An exposed β-strand offers a binder backbone hydrogen bonds, but when acidic helices and small hydrophobic patches lie beside it, the binder must satisfy charge, shape and backbone geometry together. That is the problem at this site on a two-component system response regulator from Burkholderiales, and the binder is a nanobody. Every structure and binding outcome here is inferred by computation, not measured.

Target: MRTLFVEDNAELREQIGELLAEEGLAVVDCDCAEDALRLYTTQRFDLVITDVSLPQMSGIDLARAILRAQPGAWVVFLSGYALGENLSSFGPHVRALLKPFELEQLQALVEAVRASCSLRA

Starting nanobody: QVQLVESGGGLVQAGDSLRLSCAASGRNLRFLLMGWFRQALGKEREFVAVINVIEDSTYYTDSVKGRFTISRDNAKNTVYLQMNSLKPEDTAVYYCARSRRIRNGRYNVESGYDYWGQGTQVTVSS

Backbone model:
Amino acid sequence: MRTLFVEDNAELREQIGELLAEEGLAVVDCDCAEDALRLYTTQRFDLVITDVSLPQMSGIDLARAILRAQPGAWVVFLSGYALGENLSSFGPHVRALLKPFELEQLQALVEAVRASCSLRA
Amino acid sequence: QVQLVESGGGLVQAGDSLRLSCAASGRNLRFLLMGWFRQALGKEREFVAVINVIEDSTYYTDSVKGRFTISRDNAKNTVYLQMNSLKPEDTAVYYCARSRRIRNGRYNVESGYDYWGQGTQVTVSS
Repeated sequence: MRTLFVEDNAELREQIGELLAEEGLAVVDCDCAEDALRLYTTQRFDLVITDVSLPQMSGIDLARAILRAQPGAWVVFLSGYALGENLSSFGPHVRALLKPFELEQLQALVEAVRASCSLRA
Repeated sequence: QVQLVESGGGLVQAGDSLRLSCAASGRNLRFLLMGWFRQALGKEREFVAVINVIEDSTYYTDSVKGRFTISRDNAKNTVYLQMNSLKPEDTAVYYCARSRRIRNGRYNVESGYDYWGQGTQVTVSS
């Protein structure tokens, strides 16, 4: 699965990016939402994982732009606090992980995306 | 665990051609960057060529442009380096390298490789 991962903190971006790759994901990471949106609009991704707190354009702004173009896109928010918004209002495949998260939570999300991609009817 | 194995090196004369191969085995063989590096005696390892899967593009260091061609066969998990018009300056150990990651969304593909082969010697005599 091709994964777009957005995190502005360099150390955390490297650490989480490594975890994603160990789960078998093909990962392109970015340090800002603007670059991520450019990549998303020019390339194909199965999963977007974005920190909420990003410089300039937020992870929420990024998700809204993606979901406007691709309403069924898989988007996972990484947040240090519980989000006040109803995730289902963004789309059917929008999820959140509260940092710090357990590895099992990440694995379950990856498996749900993998199962969805396998259901080609 | 990923293993990369290079083959196809040897001793040739200036102007000759060689084709290097890099076969991958193991788990999770879906790479985003697949490239070649080389290291001449007494020098640091340098970038030669790469396939960027996201861009569906190739990139070459200036000294090999027009002479070397990188390609792949996904069914065999193999990457090739066709080396034409070889020069004595091309003498080096050639390493293949791969990554499942592209860091920072940038197209700087000369660093950040996680998997490396053991290398194959190419020697070009004048």

Numbering runs sequentially along each chain rather than following an antibody scheme. Initially, the binder's CDR3 runs along the target strand from V27 to D29, while CDR1 and CDR2 touch nearby residues. All substitutions are in the binder, and each round is compared with the current lead, the best design so far.

Round 1. In CDR3, R103 forms a salt bridge with target E14, and Y107 grazes target L39. What does R103V+Y107F do?

Prediction: The variant is a far poorer predicted binder, with no reliable pose. Valine cannot keep the salt bridge, a plausible cause, though this round cannot separate the two substitutions.

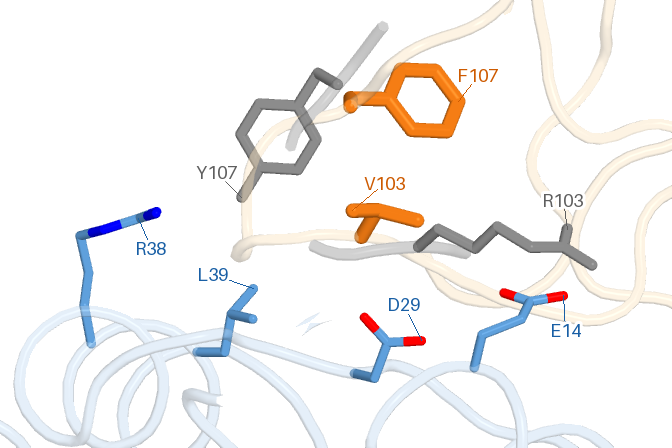
R103V+Y107F overlaid on the earlier pose near target E14, D29, R38 and L39, with old side chains gray, new ones orange and target residues blue. Here and below, any dashes link polar atoms that lie close in one sampled model; the discussion ignores those that don't recur across predictions.

Round 2. V53 in CDR2 only brushes target R2. How does V53S fare?

Prediction: It is predicted to bind better and becomes the current lead. S53 makes no lasting target contact, so any benefit of the small polar side chain is probably indirect, perhaps through loop shape.

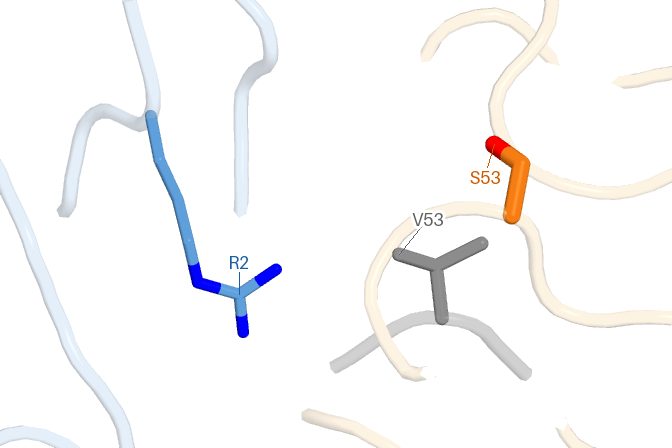
V53S with target R2.

Round 3. I54 in CDR2 rests against target R2 and V28, while Y107 now has no consistent contact. What follows from I54L+Y107E?

Prediction: The modelled interface improves, and both substitutions are carried forward. L54 lies against R2 and hydrogen-bonds to it through its backbone, and binder E55 gains a salt bridge to the same arginine. E107 makes no regular contact. A better fit around R2 may be responsible, but neither substitution can be credited alone.

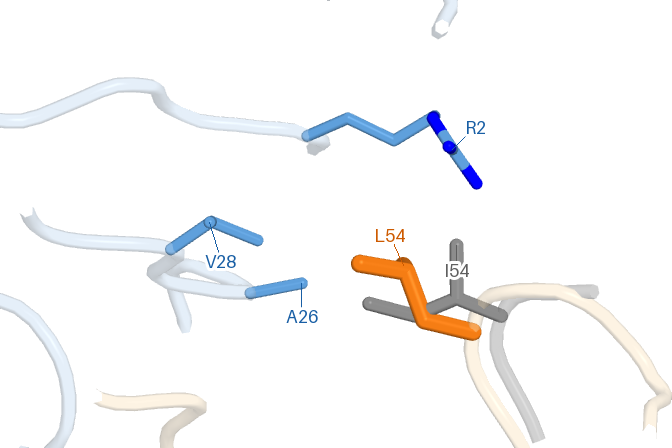
I54L with target R2, A26 and V28.

Round 4. R101 in CDR3 lies against target E14, G17 and V27 and forms salt bridges with E14, E18 and D29. What is the effect of R101Q?

Prediction: It is expected to reduce affinity sharply. The pose shifts, Q101 only skims V27 and D29, and binder N104 loses a backbone hydrogen bond to D29. A shorter, neutral amide probably cannot tie these carboxylates together.

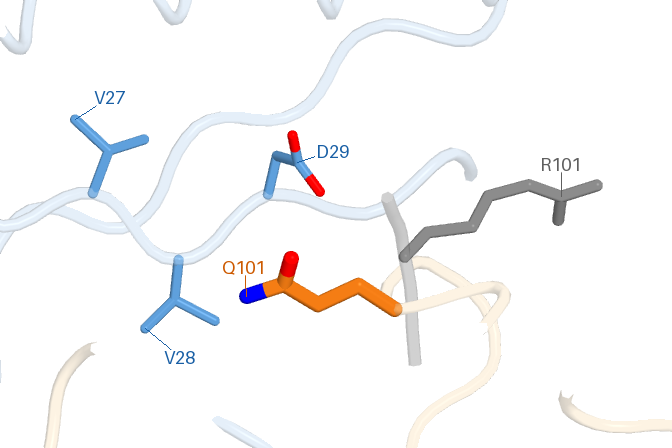
R101Q with target V27, V28 and D29, the old binder overlaid on the new pose.

Round 5. I102 in CDR3 pairs backbone to backbone with target V27 and D29 and packs against V28. How does I102R compare?

Prediction: It is predicted to bind much worse, and no convincing pose emerges. A long, charged side chain likely fits badly where a compact hydrophobic one covers V28.

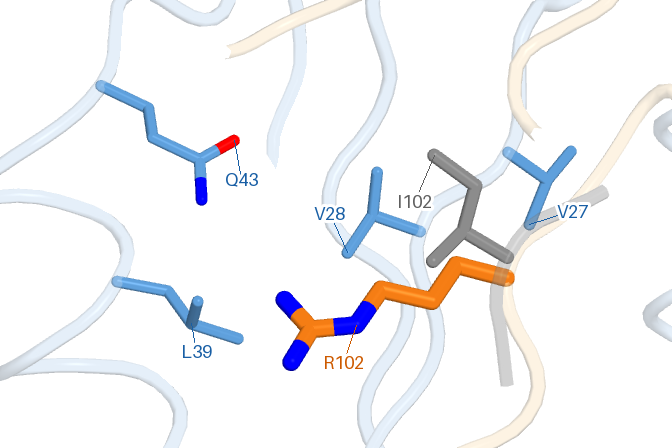
I102R with target V27, V28, L39 and Q43.

Round 6. In CDR3, R100 lightly touches target E18 and A21, and G105 lightly touches target V28, D29 and L39. What about R100Q+G105L?

Prediction: This pair is far inferior by the score, with no dependable pose. Leucine may crowd a spot suited to glycine, but either substitution could be responsible.

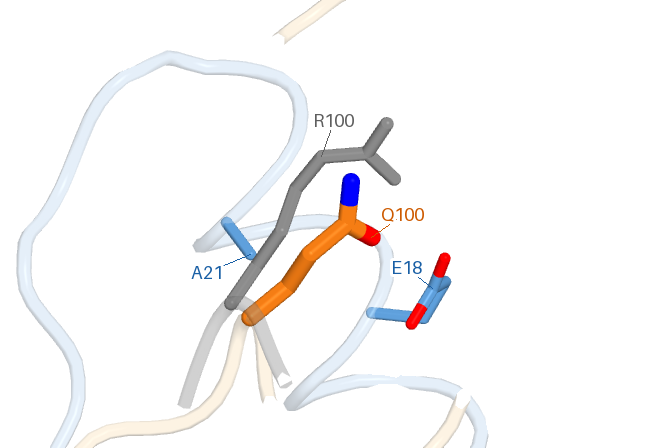
R100Q overlaid on the earlier pose near target E18 and A21.

Round 7. L32 in CDR1 packs against target A26, and R100 still brushes target E18 and A21. What does L32I+R100H bring?

Prediction: The modelled interface deteriorates greatly. I32 keeps the A26 contact, while H100 has no persistent partner. These modest contact changes do not explain so large a drop.

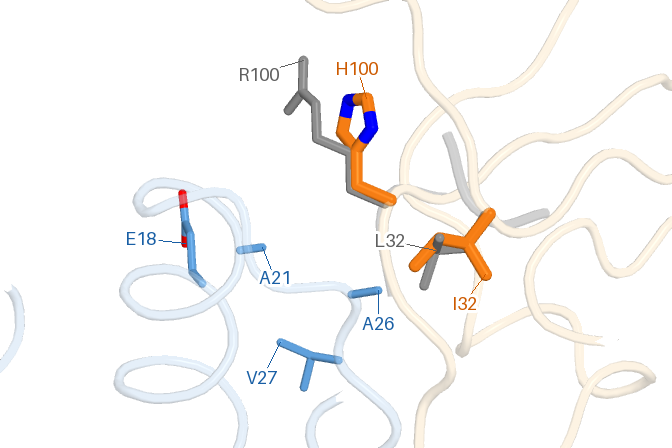
L32I+R100H with target E18, A21, A26 and V27.

Round 8. G105 just reaches target V28, D29 and L39. How does G105E fare?

Prediction: The variant is a much poorer predicted binder and finds no trustworthy pose. As G105L also appears in a poor variant, the position may lack room for a large side chain or need glycine's backbone freedom. Repulsion from D29 could add to the cost here.

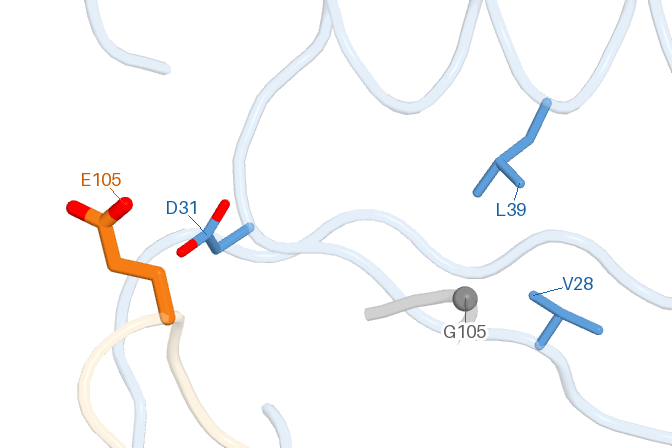
G105E overlaid on the earlier pose near target V28, D31 and L39.

Round 9. R103 lies against target E14 and forms a salt bridge with it. What happens with R103N?

Prediction: A large loss of affinity is expected, and the pose becomes uncertain. Asparagine, like the valine of round 1, is short and uncharged, suggesting that this position needs reach and positive charge to engage E14.

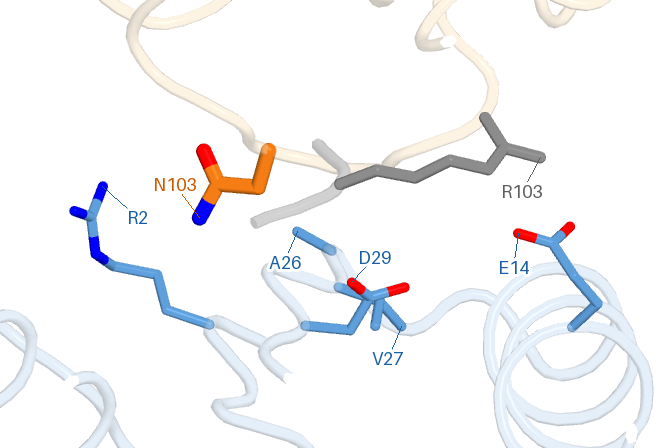
R103N overlaid on the earlier pose near target R2, E14, A26, V27 and D29.

Round 10. R101 bridges the carboxylates of target E14, E18 and D29. What does R101K do?

Prediction: It is predicted to bind far worse, with no reliable pose. Charge alone seems insufficient: arginine's flat guanidinium can donate hydrogen bonds to several partners in a way that neither lysine nor glutamine matches.

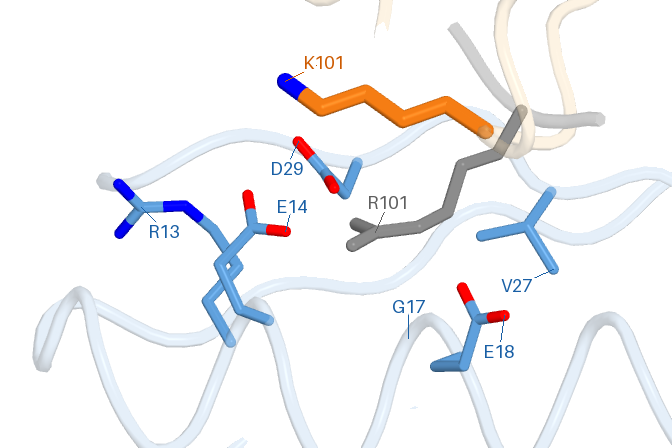
R101K overlaid on the earlier pose near target R13, E14, G17, E18, V27 and D29.

Round 11. R100 makes only glancing contact with target E18 and A21. How does R100N compare?

Prediction: The variant is markedly inferior by the score and has no settled pose. Such light contacts do not account for this, though asparagine might alter the backbone leading into the paired strand.

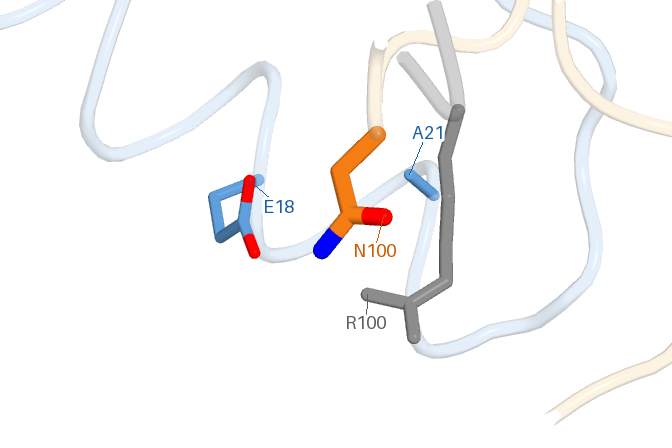
R100N overlaid on the earlier pose near target E18 and A21.

Round 12. M34 in CDR1 makes no consistent contact with the target. What is the effect of M34Q?

Prediction: It is expected to enhance affinity and joins the current lead. Q34 also stays clear of the target, so contacts offer no explanation; an effect on how the loops are supported is possible.

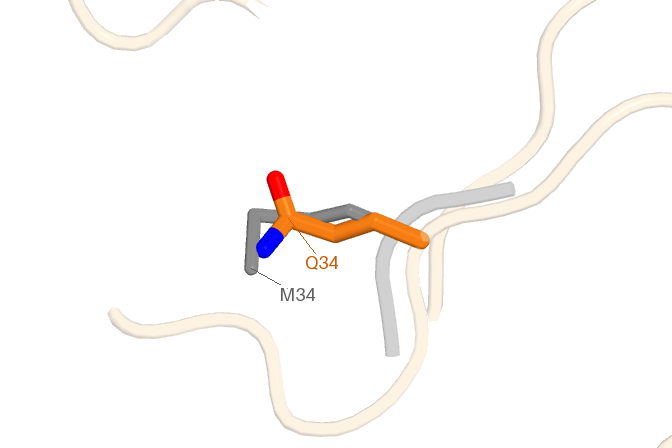
M34Q, with no target residue close enough to be drawn.

Round 13. I102 covers target V28 while its backbone pairs with V27 and D29. What about I102F?

Prediction: The variant is a far poorer predicted binder. F102 keeps those contacts, but others rearrange. Binder E55 trades its salt bridge with target R2 and its packing against Q43 for a hydrogen bond to Q43. Binder L54 reaches V28, and binder R106 gains a salt bridge to target E14. The bulky ring may disturb the surrounding fit, suggesting that hydrophobicity alone is not enough.

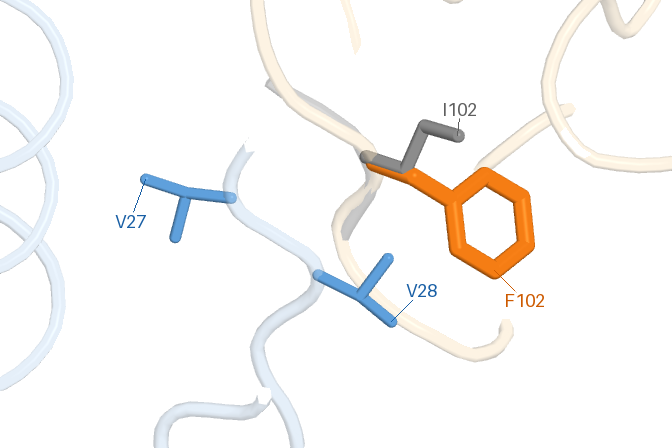
I102F with target V27 and V28.

Round 14. In the current lead, R100 packs against target A21, hydrogen-bonds to its backbone and forms a salt bridge with target E22. How does R100I fare?

Prediction: It is predicted to bind about as well, and the current lead stays. I100 keeps only the packing against A21. Binder R103 gains contact with target D29, and binder E55 swaps its R2 salt bridge for a hydrogen bond to target Q43. Charge therefore seems dispensable at position 100. Nonpolar contact or a preference for extended backbone may matter more, which would fit the poor result with asparagine.

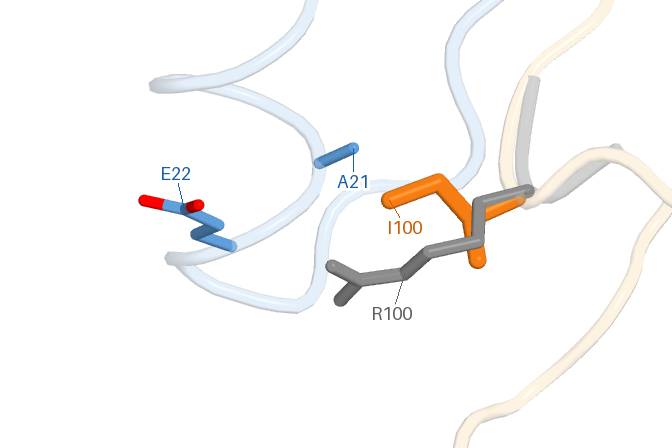
R100I with target A21 and E22.

Round 15. I102 sits over target V28, hydrogen-bonded through its backbone to V27 and D29. What follows from I102P?

Prediction: The modelled interface deteriorates severely, leaving no credible pose. Proline has no backbone NH and restricts the chain, so it probably breaks the strand pairing.

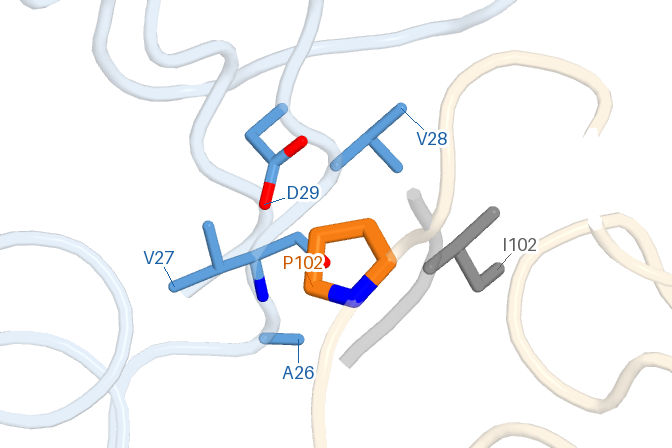
I102P overlaid on the earlier pose near target A26, V27, V28 and D29.

Round 16. L32 rests on target A26. What does L32I do by itself?

Prediction: It is predicted to bind much worse, although I32 still touches A26. Branching nearer the backbone may disturb local packing, but the contacts do not show why. This substitution could alone account for round 7, leaving the effect of R100H unknown.

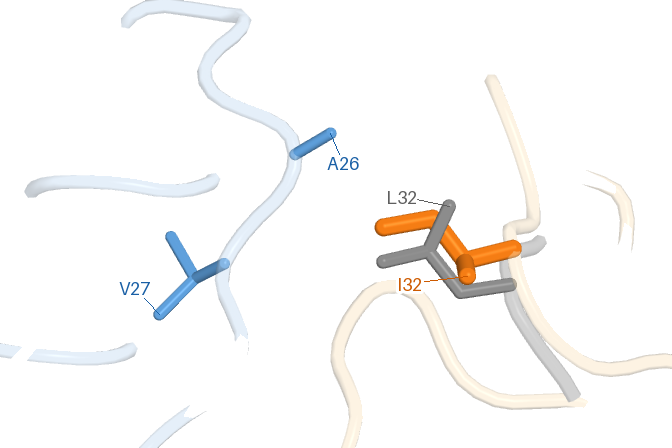
L32I with target A26 and V27.

Round 17. N104 in CDR3 pairs with the backbone of target D29 and packs against C30 and L39. How does N104Y compare?

Prediction: The modelled interface is essentially as good, and the current lead is retained. Y104 keeps these contacts and adds packing against target D35. There appears to be room for a ring, but no clear reward for it.

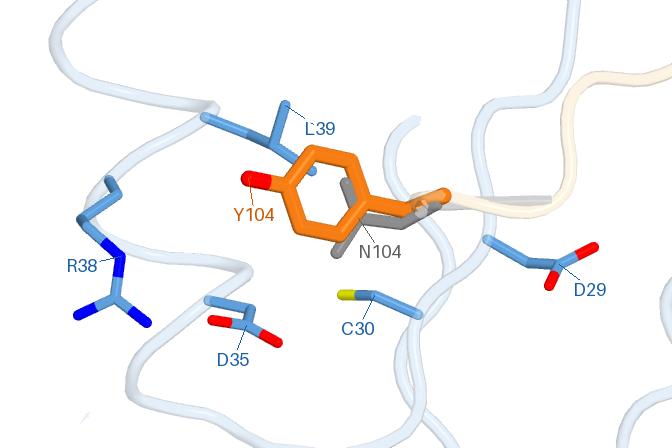
N104Y with target D29, C30, D35, R38 and L39.

The best design overall carries M34Q+V53S+I54L+Y107E. It is a far better predicted binder than the starting nanobody, and its interface is modelled with confidence.

Final nanobody: QVQLVESGGGLVQAGDSLRLSCAASGRNLRFLLQGWFRQALGKEREFVAVINSLEDSTYYTDSVKGRFTISRDNAKNTVYLQMNSLKPEDTAVYYCARSRRIRNGRENVESGYDYWGQGTQVTVSS

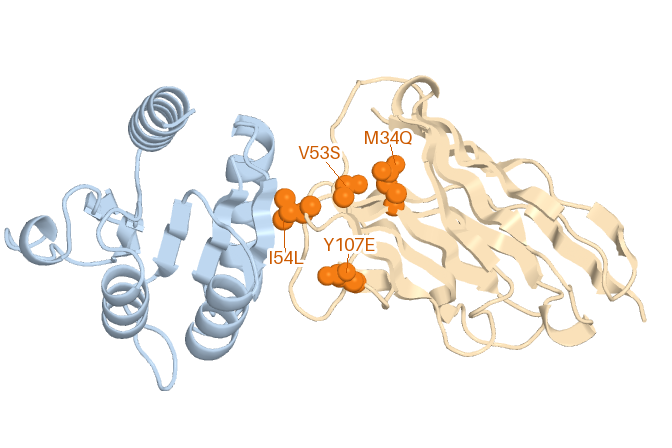
The final complex, with the target pale blue, the binder pale orange and side chains that differ from the start as orange spheres.

For this target, the predictions favor a CDR3 that pairs with the V27–D29 strand through the backbone of binder positions 102 and 104. They favor arginine at 101 and 103 facing the acidic patch around target E14, compact hydrophobic isoleucine at 102 over target V28, and glycine at 105. Position 100 accepts arginine or isoleucine against target A21, and 104 accepts asparagine or tyrosine.

Around this core, they favor leucine at binder position 32 on target A26, and binder L54 and E55 beside target R2, although L54 is tested only together with E107. Polar S53 and Q34 are favored without direct contact. The substitutions to avoid are lysine or glutamine at 101, short neutral residues at 103, arginine, phenylalanine or proline at 102, asparagine at 100, isoleucine at 32, and glutamate or probably other large side chains at 105.